User: The target is a darcynin family protein from Streptomycetaceae.

Target sequence: MCRRRAPTSEQSRPPPRVTTTVAPGGPMKTTIVLLTSFSRTWHALDPADRRKIEEEHLQPLVGRYADRLSIRFFNSLGFDPRFSHMVVIEAADLRDYYFFIEEFRDNHLLAQGFVTIERIILGYEDGYPQFDAAEDARAGAGVPA

Starting minibinder: MSRSSRALSQAAFFPLMQMLTDAFNAARTDPEEALARLRRFQKAYRKAYPKADPEDRRFLESLRRNFVGMVYSALERRRRR

Advisor: All structures and binding outcomes here come from a prediction model, and none is measured.

User: Suppose the binder takes F to L at position 24 and N to R at position 25. What happens to its binding?

Advisor: It is predicted to weaken greatly. In the starting binder, both residues sit on helix 2 facing a target strand. F24 rests against target I117, R119 and I120, while N25 contacts R119 and I120 and hydrogen-bonds to the I120 backbone. The model cannot place the altered binder reliably, so there are no new contacts to read, and either change could be responsible. The starting binder remains the current lead.

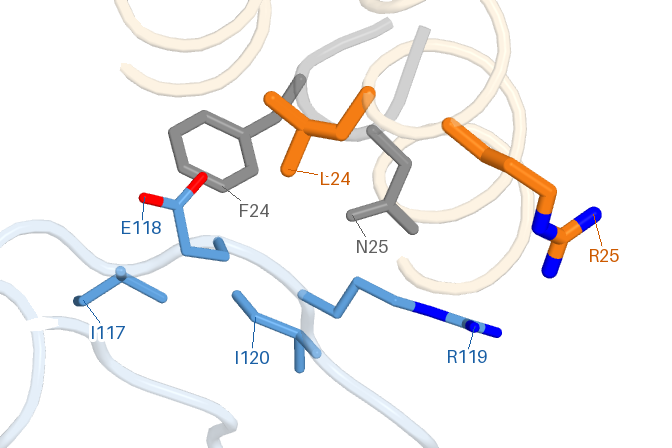
F to L at position 24 and N to R at position 25 beside target I117 to I120, with old side chains gray, new ones orange and target residues blue. Here and below, any dashes link polar atoms that lie close in one sampled model; some don't hold up in repeat predictions, and the text doesn't count them.

User: Say whether R to Q at position 77 hurts or helps.

Advisor: Neither, by prediction. Binder R77, late in helix 4, touches target T116 and hydrogen-bonds to the I117 backbone. The shorter glutamine makes no lasting contact, which suggests those interactions are dispensable. The lead keeps R77.

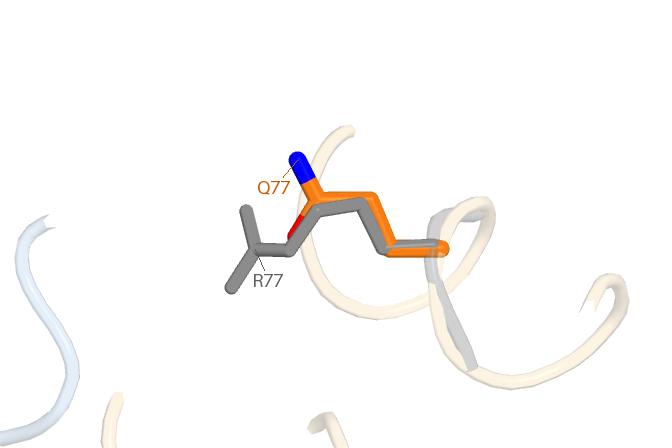
R to Q at position 77, with the old binder laid onto the new pose and no target residue near enough to draw.

User: Does F to L at position 24, on its own, do anything to binding?

Advisor: Yes, it sharply weakens predicted binding, and again the model finds no trustworthy placement. This change alone is enough for a loss like the first design's. Leucine is still hydrophobic, but it probably cannot cover target I117, R119 and I120 as a broad, flat ring does. F24 stays.

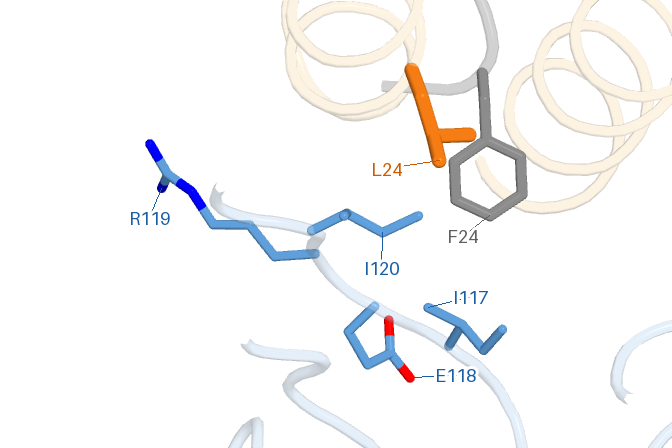
F to L at position 24, beside target I117, E118, R119 and I120.

User: What would G to S at position 69 do?

Advisor: Probably very little. Glycine and serine at this helix 4 position both only graze target R105. The binder settles somewhat differently, with its F59 reaching target F99 and its M70 leaving I101, for no clear net gain. The lead is unchanged.

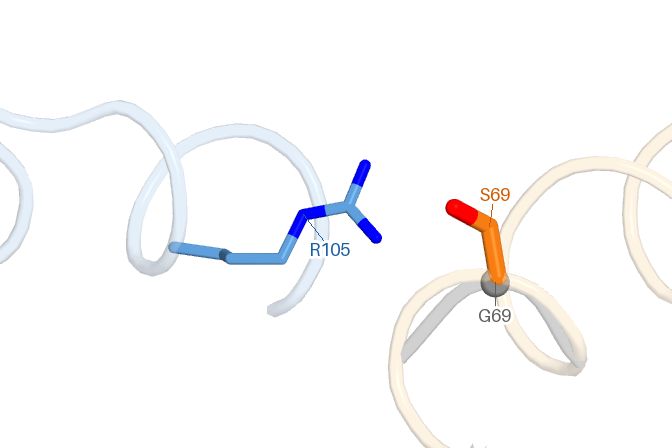
G to S at position 69 near target R105, with the old binder laid onto the new pose.

User: Does L to F at position 63 help or hurt?

Advisor: It helps, according to the model. Both side chains reach from helix 4 to target Y98, and the larger aromatic ring plausibly fits the tyrosine better. Elsewhere, binder F13 gains contact with target L94 and binder M17 with L122, although the salt bridge from binder E55 to target R95 goes. This design becomes the current lead.

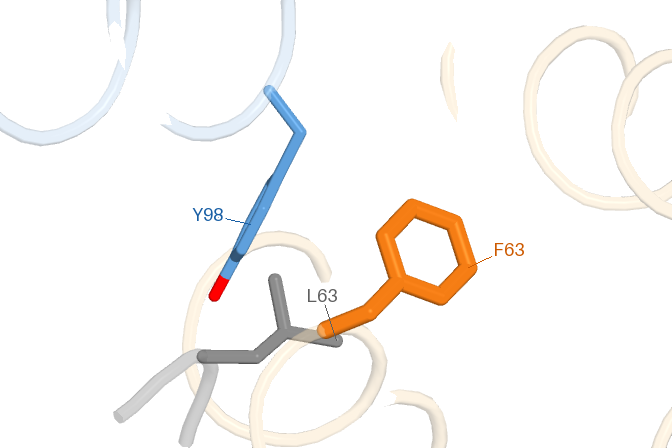
L to F at position 63, next to target Y98.

User: Does D to Y at position 22 have any effect?

Advisor: Not really, it is predicted to be neutral. In the current lead, D22 on helix 2 forms a salt bridge with R138, near the target's C-terminus. Tyrosine gives up the charge and only brushes that arginine, so the bridge seems to contribute little. The change is not kept.

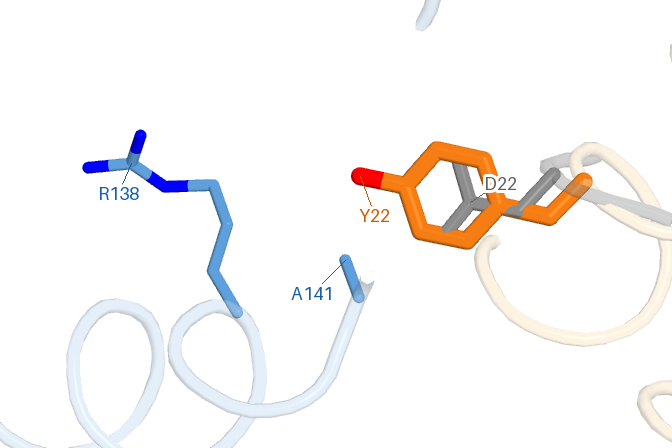
D to Y at position 22, near target R138 and A141.

User: Suppose R to K goes in at position 77. What happens?

Advisor: Little change is expected. Lysine keeps the positive charge, but it hardly reaches target T116 and loses the hydrogen bond to the I117 backbone. As with glutamine, the binder seems to manage without that bond. R77 stays.

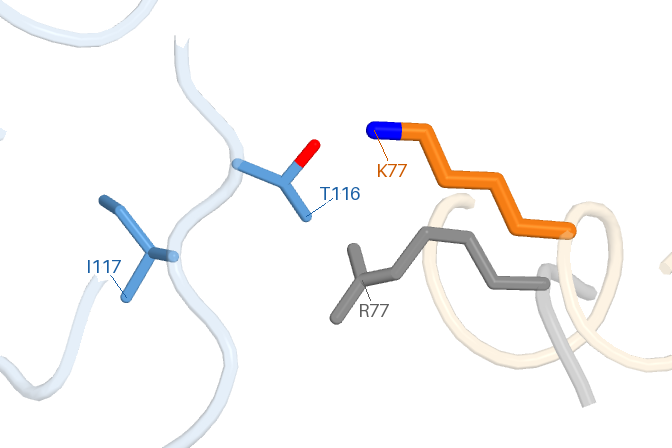
R to K at position 77, beside target T116 and I117.

User: Say whether M to W at position 19 hurts or helps.

Advisor: It hurts predicted binding. Neither methionine nor tryptophan at this helix 2 position keeps in touch with the target, so the contacts don't explain the loss. The bulky ring might disturb the binder's own packing, but that is a guess. The lead keeps M19.

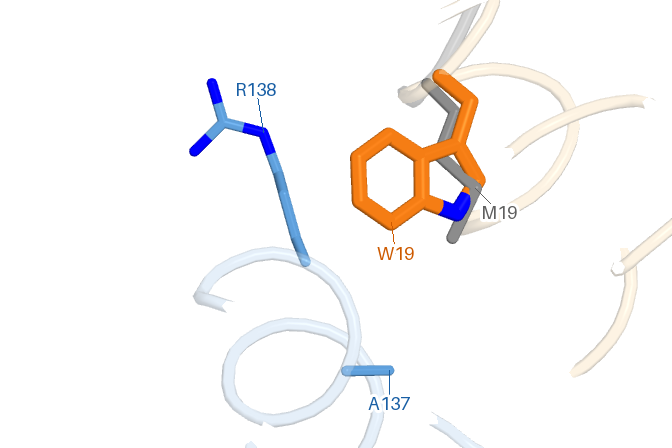
M to W at position 19, with target A137 and R138.

User: Do F to Y at position 24 and R to W at position 37 together affect binding?

Advisor: Not appreciably, in the model. Binder Y24 keeps the ring against target I117 and I120 and adds a hydrogen bond to the I117 backbone, though it loses R119. On helix 3, W37 replaces a positive charge close to target R138 with a ring lying against it. The effects could offset each other, but the result fits a need for an aromatic ring at 24. Neither change is carried forward.

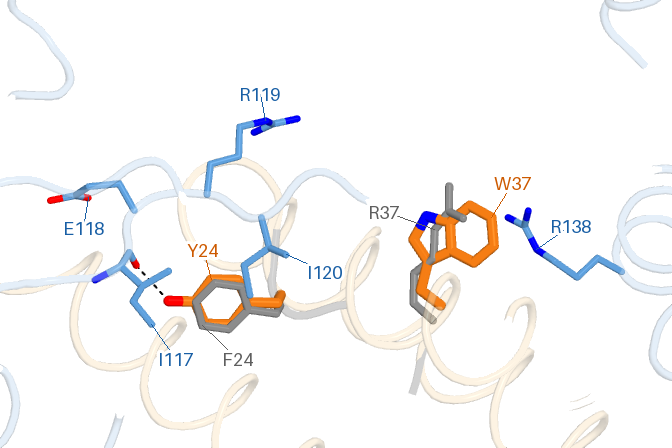
F to Y at position 24 and R to W at position 37, with target I117 to I120 and R138.

User: What happens with S to R at position 62 and N to F at position 66?

Advisor: Binding likely improves. Both old side chains, on helix 4, hydrogen-bond to target Y98. R62 retains only the backbone hydrogen bond to it, but reaches target F99 and forms a salt bridge with E102. F66 gives up asparagine's hydrogen bonds and nestles among target Y98, I101, E102 and R105.

This face of the target helix seems to suit a ring against its nonpolar surfaces and a positive charge by its glutamate, though the credit cannot be divided between them. Both changes join F63 in the current lead.

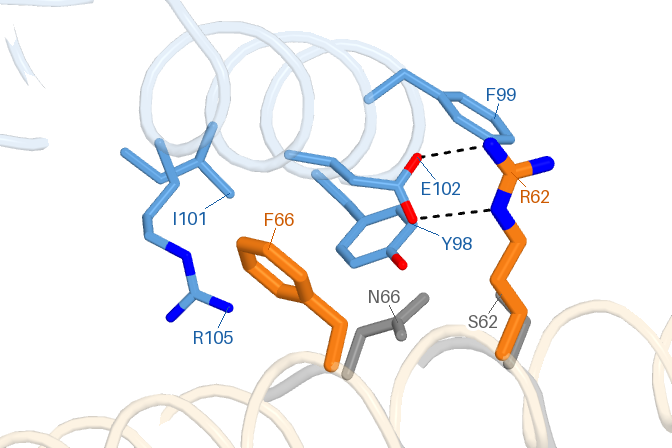
S to R at position 62 and N to F at position 66, with target Y98, F99, I101, E102 and R105.

User: Do F to I at position 24 and N to I at position 25 hurt or help?

Advisor: They hurt predicted binding badly. The binder moves on the target, and its I24 now meets R105 and I120 instead of lying along I117, R119 and I120. Binder I25 touches target I117 and R119, but its side chain cannot hydrogen-bond to the I120 backbone. Losing either the ring or that bond could account for the drop. Both changes are discarded.

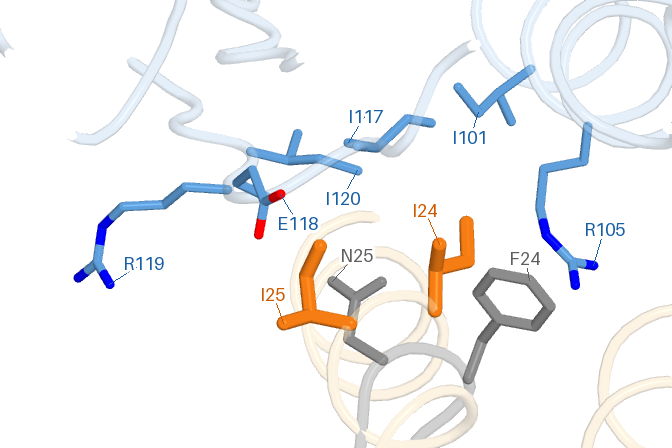
F to I at position 24 and N to I at position 25 near target R105 and I117 to I120, with the old binder laid onto the new pose.

User: Do R to K at position 28 and R to L at position 37 do anything?

Advisor: Not really, the prediction is about level. In the binder loop after helix 2, R28 only skims target E118, whereas K28 forms a salt bridge with it. Position 37 now stays clear of the target with either residue. The bridge brings no evident benefit, perhaps because water competes for exposed charges. The lead stands.

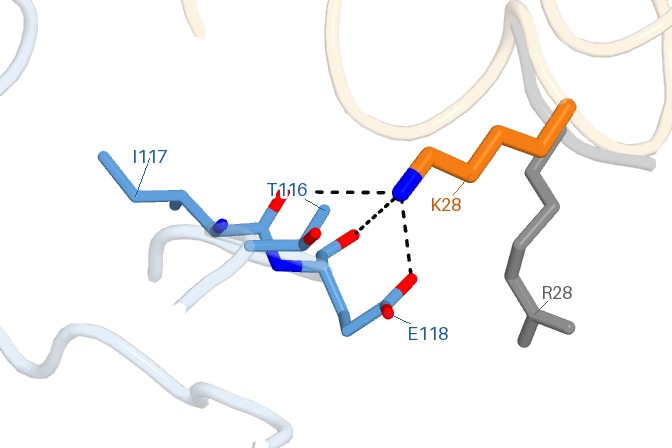
R to K at position 28, near target T116, I117 and E118.

User: Suppose N to K is introduced at position 25. How does binding respond?

Advisor: It probably weakens a great deal. Lysine still touches target R119, but it brings like charges together and loses the hydrogen bond to the I120 backbone. Across the interface, binder Q10 also lets go of target D93 and L94. Asparagine's short, neutral amide appears well matched to the strand edge, and it stays.

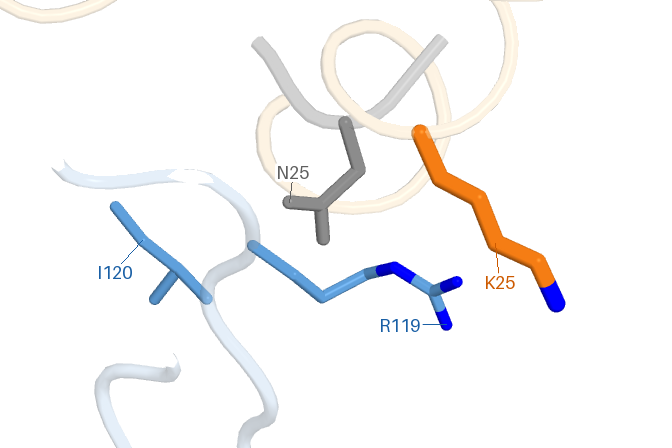
N to K at position 25, beside target R119 and I120.

User: Say whether S to E at position 73 hurts or helps.

Advisor: Neither, as modelled. Serine at this helix 4 position has no persistent target contact. Glutamate reaches target R105 to form a salt bridge, while binder R77 loses touch with T116. Once more an added charge pair yields no clear gain, and the lead keeps S73.

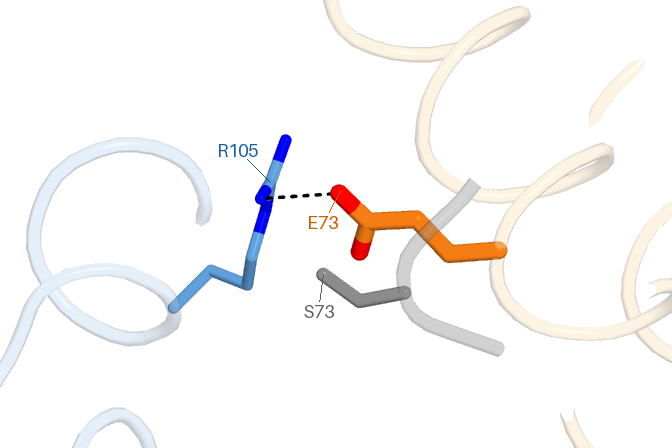
S to E at position 73, near target R105.

User: Does M to L at position 17 matter for binding?

Advisor: Hardly, by prediction. Binder M17, on helix 2, lies against target Y97 and L122. Leucine keeps both and adds L94, while binder F13 loses contact with target R95. This hydrophobic patch apparently accepts either medium-sized nonpolar side chain. M17 remains.

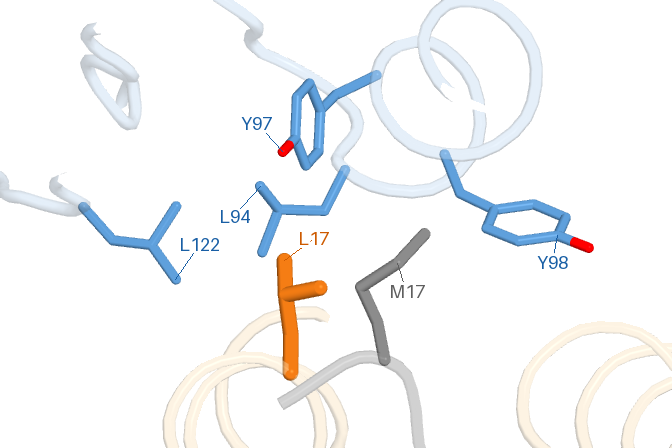
M to L at position 17, among target L94, Y97, Y98 and L122.

User: What would R to K at position 28 with K to E at position 47 do?

Advisor: Probably next to nothing. Binder K28 again pairs with target E118, and position 47, on helix 3, stays off the target with either charge. With a different partner change, the same salt bridge still shows no predicted benefit. Neither change is kept.

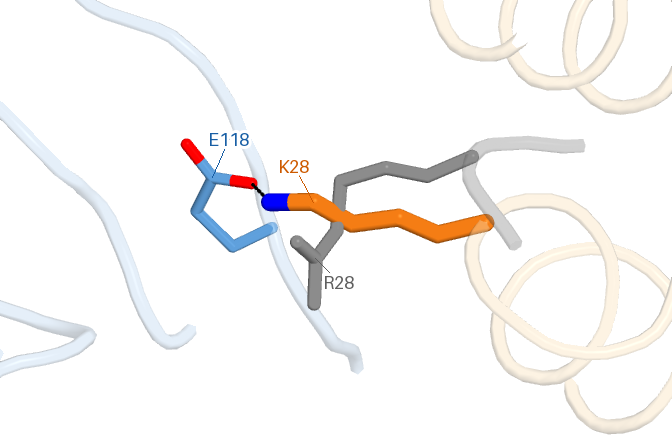
R to K at position 28, next to target E118.

User: Do N to W at position 25 and R to A at position 62 help or hurt?

Advisor: They are predicted to hurt severely. Binder W25 leans on target F83 and R119 but lacks the hydrogen bond to the I120 backbone. A62 touches Y98, giving up arginine's contact with F99 and salt bridge with E102. The binder also repositions, and its Q10 leaves target D93 and L94. The loss fits the other replacements of N25, although removing R62 may contribute. The lead is unchanged.

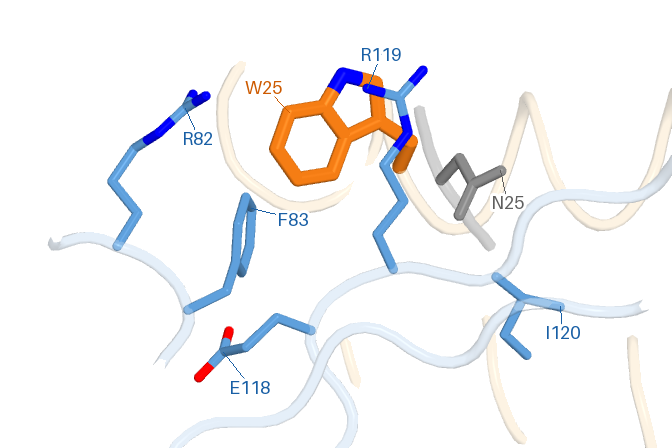
N to W at position 25, with target R82, F83, E118, R119 and I120.

User: Does Q to E at position 10 do anything to binding?

Advisor: Not really, it is computed to be neutral. Binder Q10, early in helix 2, hydrogen-bonds to target D93 and the L94 backbone. Glutamate loses the D93 bond and puts a negative charge beside that aspartate, but it keeps the backbone bond and gains contact with target M28 and L94, which may compensate. Q10 stays.

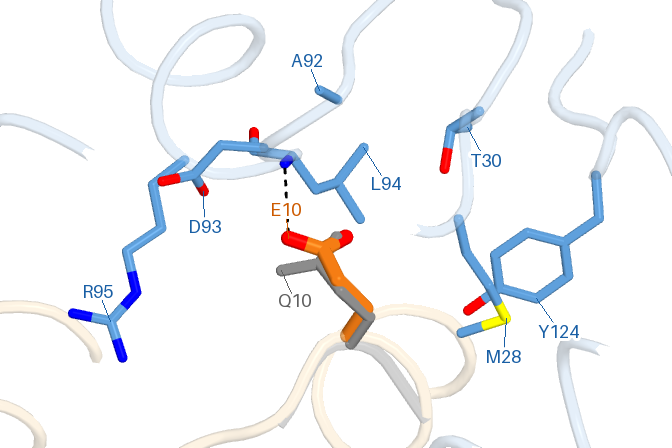
Q to E at position 10 near target M28, D93 and L94, with the old binder laid onto the new pose.

User: Which design is best overall, and what does this target want from a binder?

Advisor: The best carries L to F at position 63, S to R at position 62 and N to F at position 66. It is predicted to bind far better than the starting binder, with a confidently modelled interface.

Final sequence: MSRSSRALSQAAFFPLMQMLTDAFNAARTDPEEALARLRRFQKAYRKAYPKADPEDRRFLERFRRFFVGMVYSALERRRRR

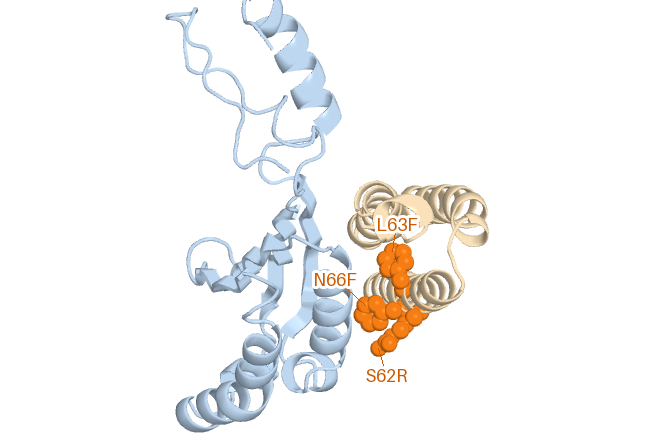
The whole final complex, with the target pale blue, the binder pale orange and side chains that differ from the start as orange spheres.

Along the target strand from I117 to I120, the predictions favor an aromatic ring at binder position 24 and asparagine at 25, hydrogen-bonded to the I120 backbone. Around target Y98, they favor phenylalanine at binder position 63, along with the pairing of R62, which bridges to E102, and F66, which reaches I101 and R105.

Binder F13, F14, M17, T21 and F59 cover a largely nonpolar surface that includes target L94, Y97, F99, L122 and Y124. Of these, only position 17 is varied, and it accepts leucine. Position 10 takes glutamine or glutamate, either of which bonds to the target's L94 backbone.

The predictions argue against aliphatic side chains at 24, tryptophan at 19 and replacing N25, notably with lysine beside target R119. Outlying salt bridges from binder positions 22, 28 and 73 make little predicted difference.